Client: What are the target and the starting design?

Consultant: The target is an ArnR1-like winged helix-turn-helix domain-containing protein from Nitrososphaeria, and the binder is a nanobody, numbered sequentially. Every structure and binding outcome here is computed, not measured.

Client: Here are the sequences.

Target: MAAVIRSQRSESKVKAKGYRTHYDCVYDALLYLKNQPIPLTKYRISTNKHTLTSLLSNQFIKPVTNKNLILNSEYTDVPHYTISPKGIEYIKRYESLKQLFTD

Starting nanobody: QVQLVEYGGGSVQAGGYLRLSCVASGSSISNYNMGWYRQAPGKERELVASIGRLGIANYADSVKGRFTISRDNAKNTVYLQMNSLKPEDTAVYYCAAWNPLDPDFAYWGQGTQVTVSS

Predicted complex (target, then binder):
Amino acid sequence: MAAVIRSQRSESKVKAKGYRTHYDCVYDALLYLKNQPIPLTKYRISTNKHTLTSLLSNQFIKPVTNKNLILNSEYTDVPHYTISPKGIEYIKRYESLKQLFTD
Amino acid sequence: QVQLVEYGGGSVQAGGYLRLSCVASGSSISNYNMGWYRQAPGKERELVASIGRLGIANYADSVKGRFTISRDNAKNTVYLQMNSLKPEDTAVYYCAAWNPLDPDFAYWGQGTQVTVSS
């Protein structure tokens, strides 16, 4: 797992085991979205604002407007998203990196 | 090319149950997202339930807790268990399959009528 040195870290920050990095959160959101049969709204993809901003700004997710894929008609004017080709590539690279620790 | 055929429709009293089957041929459904749609007379077709390749299901609010979608890839079949049926569930039910990477194109069954009497 990549250790992230953040600007707010005072050079000696110790992370508790089991905490999720930003990269882990992005992976979890993308895998969840990839495995859904339908597009989801932002809130359903992740409740973490930092993760959502990263997904959108990096174009790991893309908007979908096909109303046939939207549950409940009252949500047709809210943006729904599916994974983009770049999002799929992120998953592949993340899994490849993790594989190094089990070989 | 996937062909879909729905079975199990019919007439039941309110509070009853039905189990719909959607049998696919031509290709394996293992790589497809699957869904059940319904269309009542004079209404637009609506998504009722969907199920992904790994079995993740989503339901319209109007059917949550009453309907269950499932898939059996070995039998190339998708099911819709409909419990606690209401007259407003009366519709033609359609099975659909779509590729996750091309969700705007779907294969459709011919539909099966479900009629719920009060």

How do they sit together?

Consultant: The binder's CDR1 and CDR2 meet the target's Asn35 to Ile38, largely a loop, where binder Asn33 and Trp98 hydrogen-bond to the Pro37 backbone. CDR3 and the framework cover a second stretch, target Asn66 to Asn72. Each variant is compared with the parent, the best design so far.

Client: What does I56V/D104N do?

Consultant: Predicted affinity decreases. In CDR2, the shorter Val56 trades target Asn35 for Pro37, and binder Leu54 also leaves Asn35. In CDR3, Asn104 lacks the hydrogen bond Asp104 makes to target Asn66.

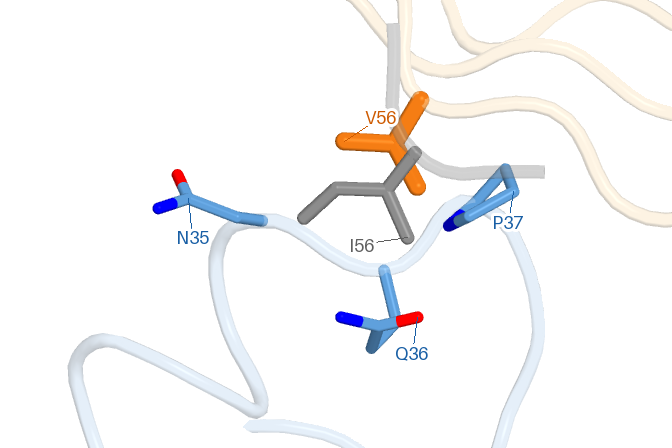
I56V beside Asn35, Gln36 and Pro37, with the old side chain gray, the new one orange and the target blue. Throughout, dashed lines are the polar contacts of just the one model drawn; a bond that most other predictions lack is treated as absent in the text.

Client: And P103V/D104I?

Consultant: Predicted affinity decreases sharply, with no reliable pose. The parent's Pro103 touches target Leu69 and Asp104 bonds to Asn66; losing both proline's rigidity and a polar partner may unsettle CDR3.

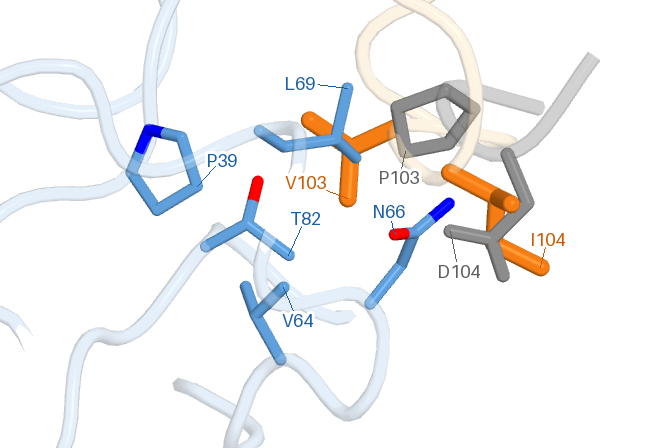
P103V/D104I near target Val64, Asn66 and Leu69.

Client: What about N58A/P100V?

Consultant: Predicted affinity increases, making this the parent. Ala58 in CDR2 gives up a hydrogen bond to target Gln36 but still packs against Ile38. Val100 in CDR3 grazes target Lys34, Thr82 and Ile83, where proline had no stable contact. Binder Ser50 takes over bonding to the Pro37 backbone from Asn33 and Trp98. The interface seems to resettle, and neither edit can be credited alone.

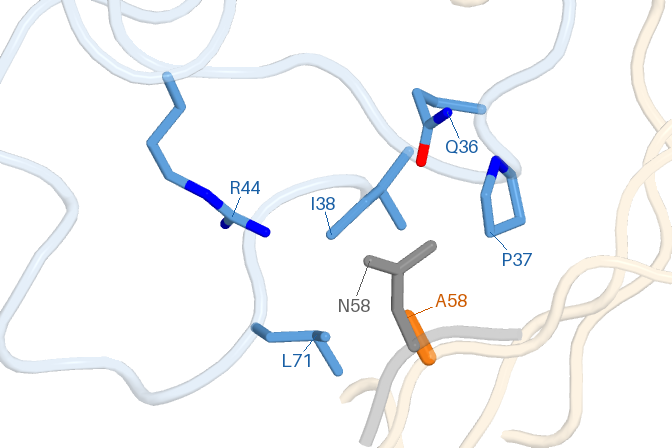
N58A beside target Gln36, Pro37 and Ile38.

Client: N99L/A106L, both in CDR3?

Consultant: Again predicted affinity increases, and both edits join the parent. Leu106 reaches target Leu69, which alanine did not, while binder Leu47 and Pro103 release it. Framework Trp108 gains target Asn68. Leucine against leucine plausibly helps, though position 99, without lasting target contact either way, could act indirectly.

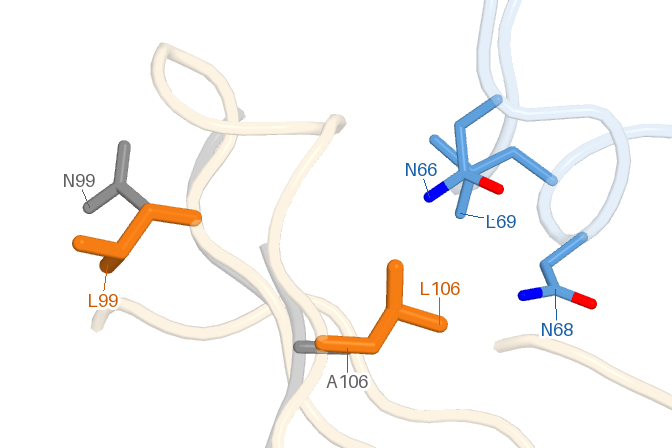
A106L/N99L with target Asn66, Asn68 and Leu69.

Client: How does S50I/I56V fare?

Consultant: There is a large decrease in predicted affinity. Ile50 in CDR2 touches target Pro37 and Ile38 but has no hydroxyl for the backbone bond. Val56 loses target Asn35, and binder Ala58 leaves Ile38.

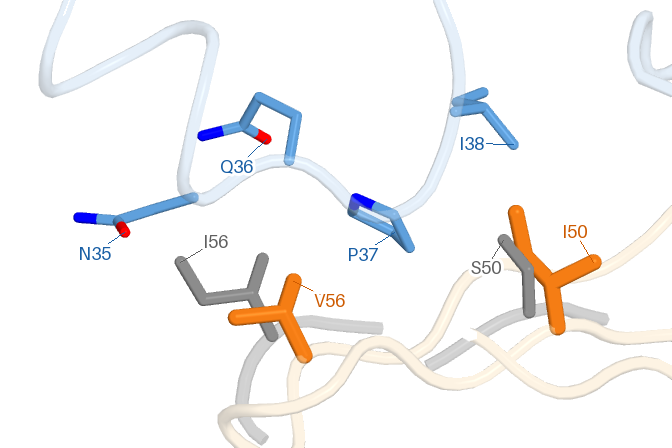
S50I/I56V along target Asn35 to Ile38.

Client: And I56V/L101P?

Consultant: Predicted affinity decreases steeply. Val56 again misses target Asn35. In CDR3, Leu101 rests on target Ser84, Pro85 and Ile88, whereas proline keeps only Ile88. Both replacements probably lack reach.

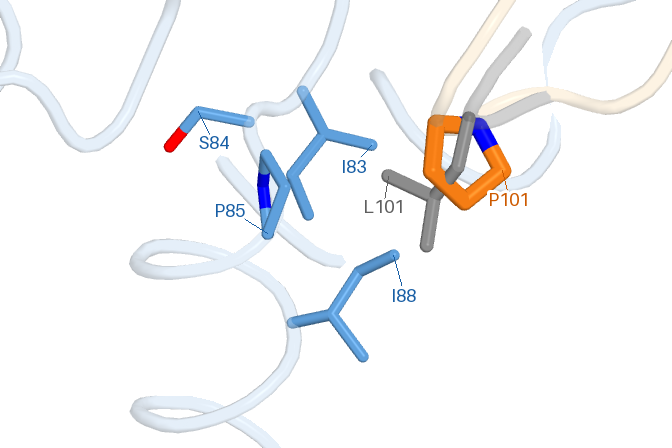
L101P near target Ser84, Pro85 and Ile88.

Client: What happens with R53W/W98L?

Consultant: It greatly decreases predicted affinity. Trp53 in CDR2 lies against target Lys34, removing a like-charge pairing but also arginine's hydrogen bond to Asn35. The smaller Leu98 retains target Leu69, yet binder Leu101 loses Pro85 and Trp108 loses Asn68, suggesting a wider shift.

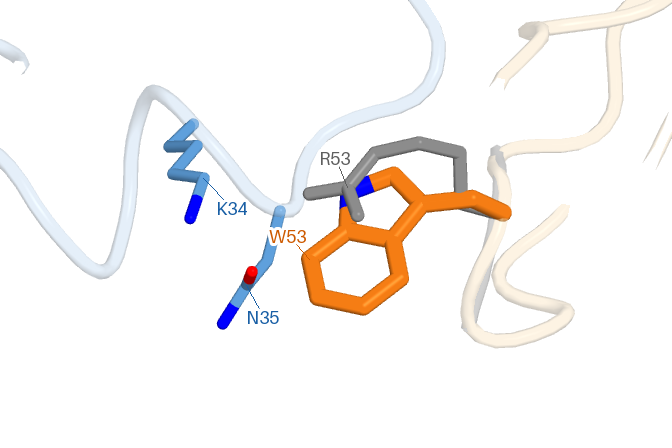
R53W beside target Lys34 and Asn35.

Client: S50L/I51L?

Consultant: Predicted affinity decreases. Leu50 adds contact with target Ile38 but cannot bond to the Pro37 backbone, although binder Trp98 picks up that role. Leu51 loses its faint touch on Pro37, and binder Arg53 and Ile56 let go of Asn35.

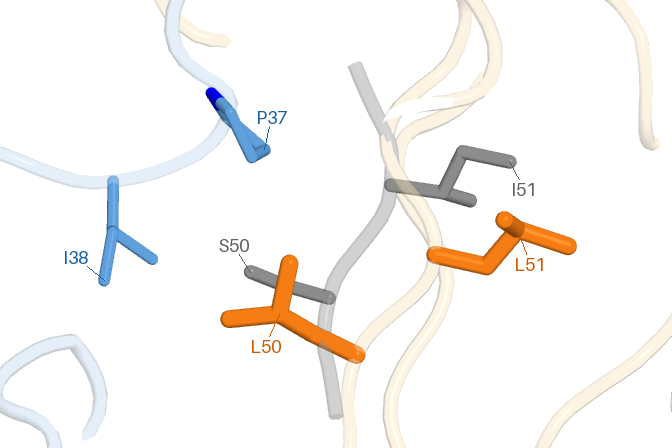
S50L/I51L with target Pro37 and Ile38.

Client: What about V100D/L106N?

Consultant: The decrease in predicted affinity is large. Asp100 brushes the same residues as valine, now bringing a charge near target Ile83. Asn106 swaps packing on Leu69 for a hydrogen bond to Asn66, possibly a poor trade, and binder Arg53 loses its Asn35 bond.

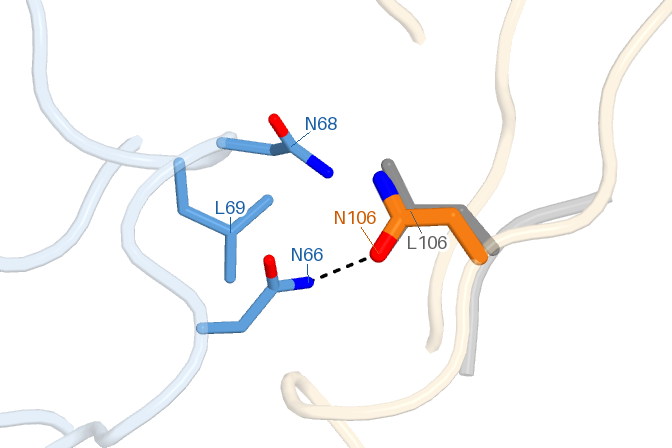
L106N near target Asn66, Asn68 and Leu69.

Client: And G52E/L101Q?

Consultant: Predicted affinity decreases markedly. Gly52 in CDR2 only skims target Pro37; glutamate presses against Asn35, Gln36 and Pro37, apparently displacing binder Leu54 and Ile56. Polar Gln101 only grazes target Lys62 and Ile88, abandoning leucine's packing.

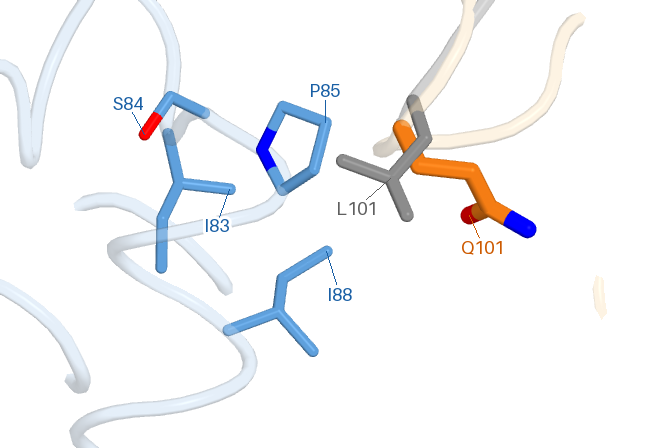
L101Q beside target Ser84, Pro85 and Ile88.

Client: What does S50E/D104N give?

Consultant: A steep decrease in predicted affinity, and no dependable pose. In the parent, Ser50 bonds to target Pro37 and Asp104 now bonds to Thr65. Glutamate would put bulk and charge against Pro37, and unlike serine it cannot normally donate a hydrogen bond.

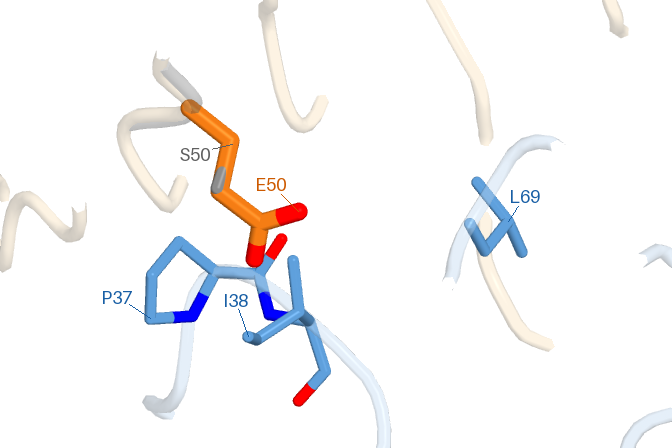
S50E laid onto the parent's pose, near target Pro37, Ile38 and Leu69.

Client: S50I/F105L?

Consultant: Predicted affinity decreases greatly. Ile50 again exchanges the backbone bond for contact with target Ile38, while binder Ala58 loses Ile38 and Arg53 its Asn35 bond. Position 105 in CDR3 has no persistent target contact either way, so contacts cannot explain its share.

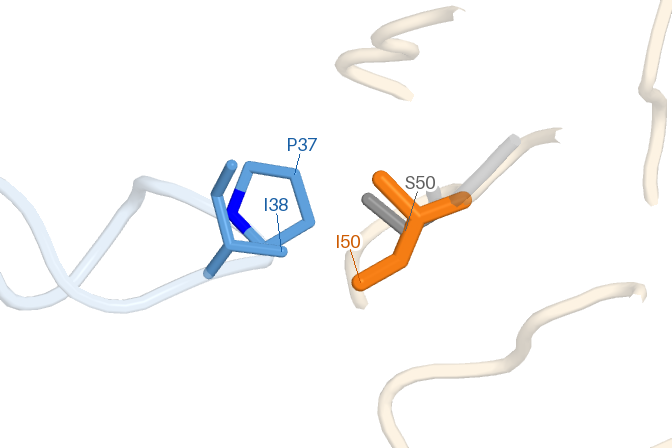
S50I with target Pro37 and Ile38.

Client: How about R53Y/L101D?

Consultant: This decreases predicted affinity. Tyr53 hydrogen-bonds to target Lys34 and Asn35, which looks favorable, but Asp101 keeps only Ile88. A charge on that largely nonpolar patch is the likelier cost.

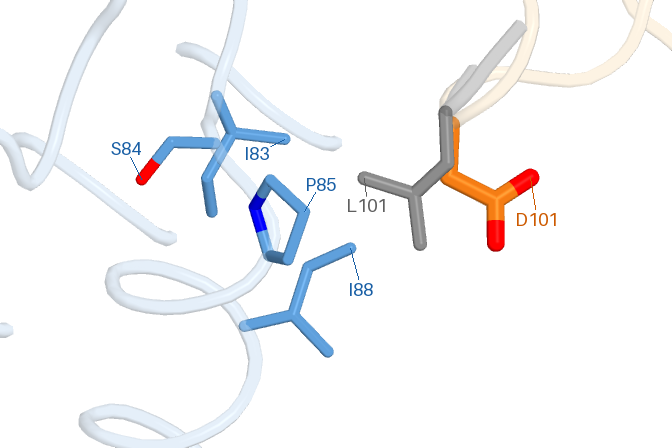
L101D near target Ser84, Pro85 and Ile88.

Client: And G52R/L106P?

Consultant: Predicted affinity decreases drastically, leaving no trustworthy pose. Arginine may not fit where glycine sits close to target Pro37, and proline could bend CDR3 while removing leucine's contact with Leu69.

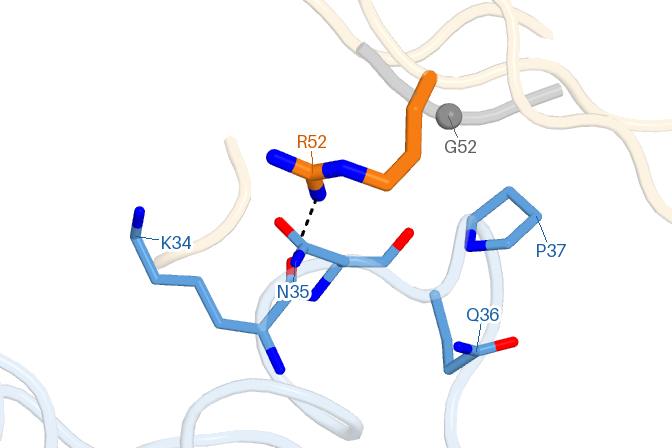
G52R beside target Lys34 to Pro37.

Client: What about S50M/I51M?

Consultant: A large decrease in predicted affinity follows. Met50 covers target Pro37 and Ile38 without serine's bond, and binder Arg53 loses its bond to Asn35. Met51 grazes Pro37 as isoleucine does. Even a flexible hydrophobe seems a poor substitute for Ser50.

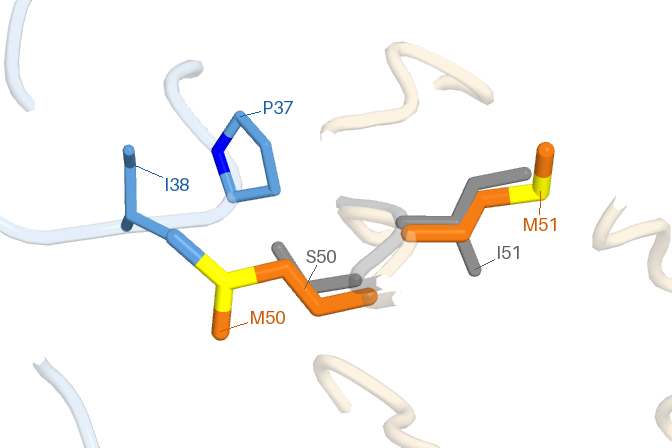
S50M/I51M with target Pro37 and Ile38.

Client: L54E/I56R, both in CDR2?

Consultant: Predicted affinity decreases. Leu54 and Ile56 both pack against target Asn35, whereas Glu54 hardly reaches it and Arg56 keeps only Pro37. Binder Arg53's bond goes too, so these charged residues appear to leave Asn35 uncovered.

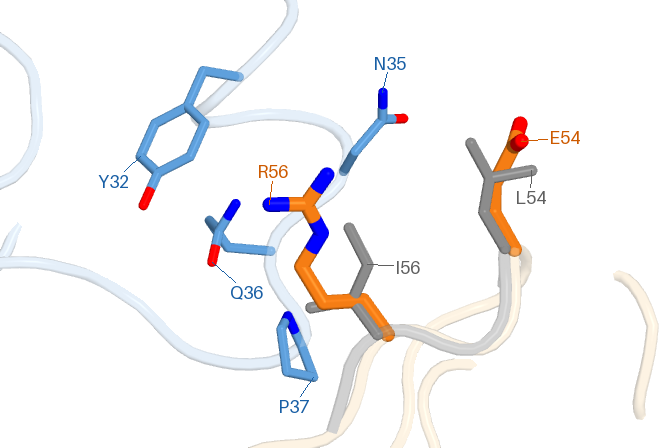
L54E/I56R near target Asn35, Gln36 and Pro37.

Client: And G52V/A57I?

Consultant: Predicted affinity decreases severely, and no convincing pose emerges. Both original CDR2 residues are small and lightly touch target Pro37, so branched replacements may crowd the site or distort the binder's loop.

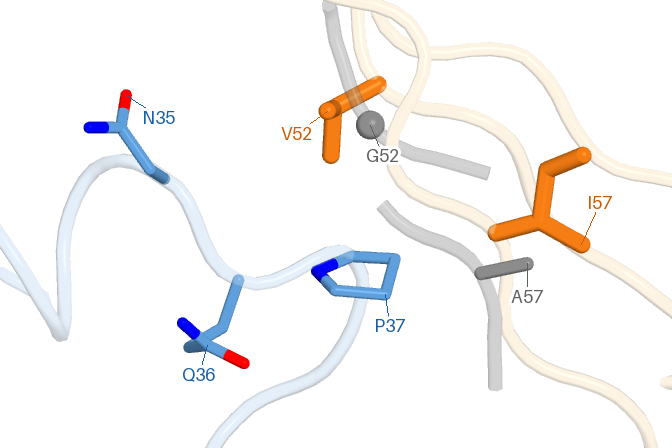
G52V/A57I beside target Asn35, Gln36 and Pro37.

Client: What does Y59F/W98F do?

Consultant: Predicted affinity is essentially unchanged, so the parent stays. Phe59 in CDR2 skims target Leu71 as tyrosine does, and Phe98 keeps Leu69. The tyrosine hydroxyl and the larger tryptophan ring both appear dispensable.

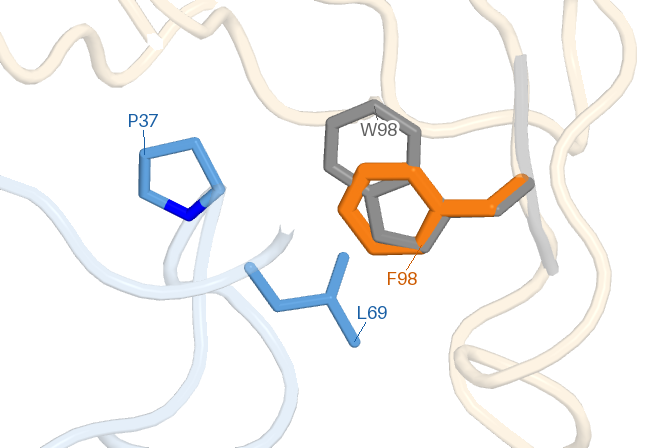
W98F with target Pro37 and Leu69.

Client: Which design is best overall?

Consultant: The one carrying N58A/N99L/P100V/A106L. Its predicted affinity is far above the start's, and its interface is confidently modelled.

Final nanobody: QVQLVEYGGGSVQAGGYLRLSCVASGSSISNYNMGWYRQAPGKERELVASIGRLGIAAYADSVKGRFTISRDNAKNTVYLQMNSLKPEDTAVYYCAAWLVLDPDFLYWGQGTQVTVSS

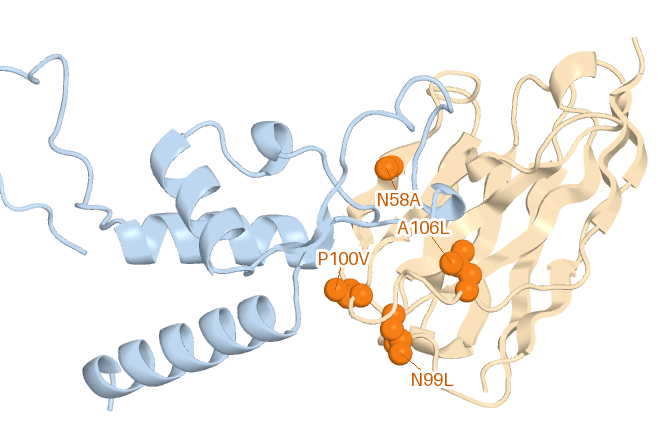
The final complex, with the target pale blue, the binder pale orange and the changed side chains as orange spheres.

Client: So what does this target want from a binder?

Consultant: Around target Asn35 to Ile38, the predictions favor a small hydrogen-bond donor, Ser50, for the Pro37 backbone, with Gly52 and Ala58 staying compact. Binder Leu54 and Ile56 supply nonpolar packing on Asn35, and Arg53 bonds to it.

In CDR3, they favor hydrophobic side chains: Leu101 on target Ser84, Pro85 and Ile88, and Leu106 with an aromatic residue at 98 on Leu69. Binder Pro103 and Asp104 add hydrogen bonds to Asn66 and Thr65, while framework Tyr37 and Trp108 hold Asn68, and Leu47 meets Leu71.

They disfavor bulk at binder positions 50 and 52, valine at 56, charges at 54 and 56, and polar residues or proline at 101 and 106. Because the edits come in pairs, each single-position preference remains an inference.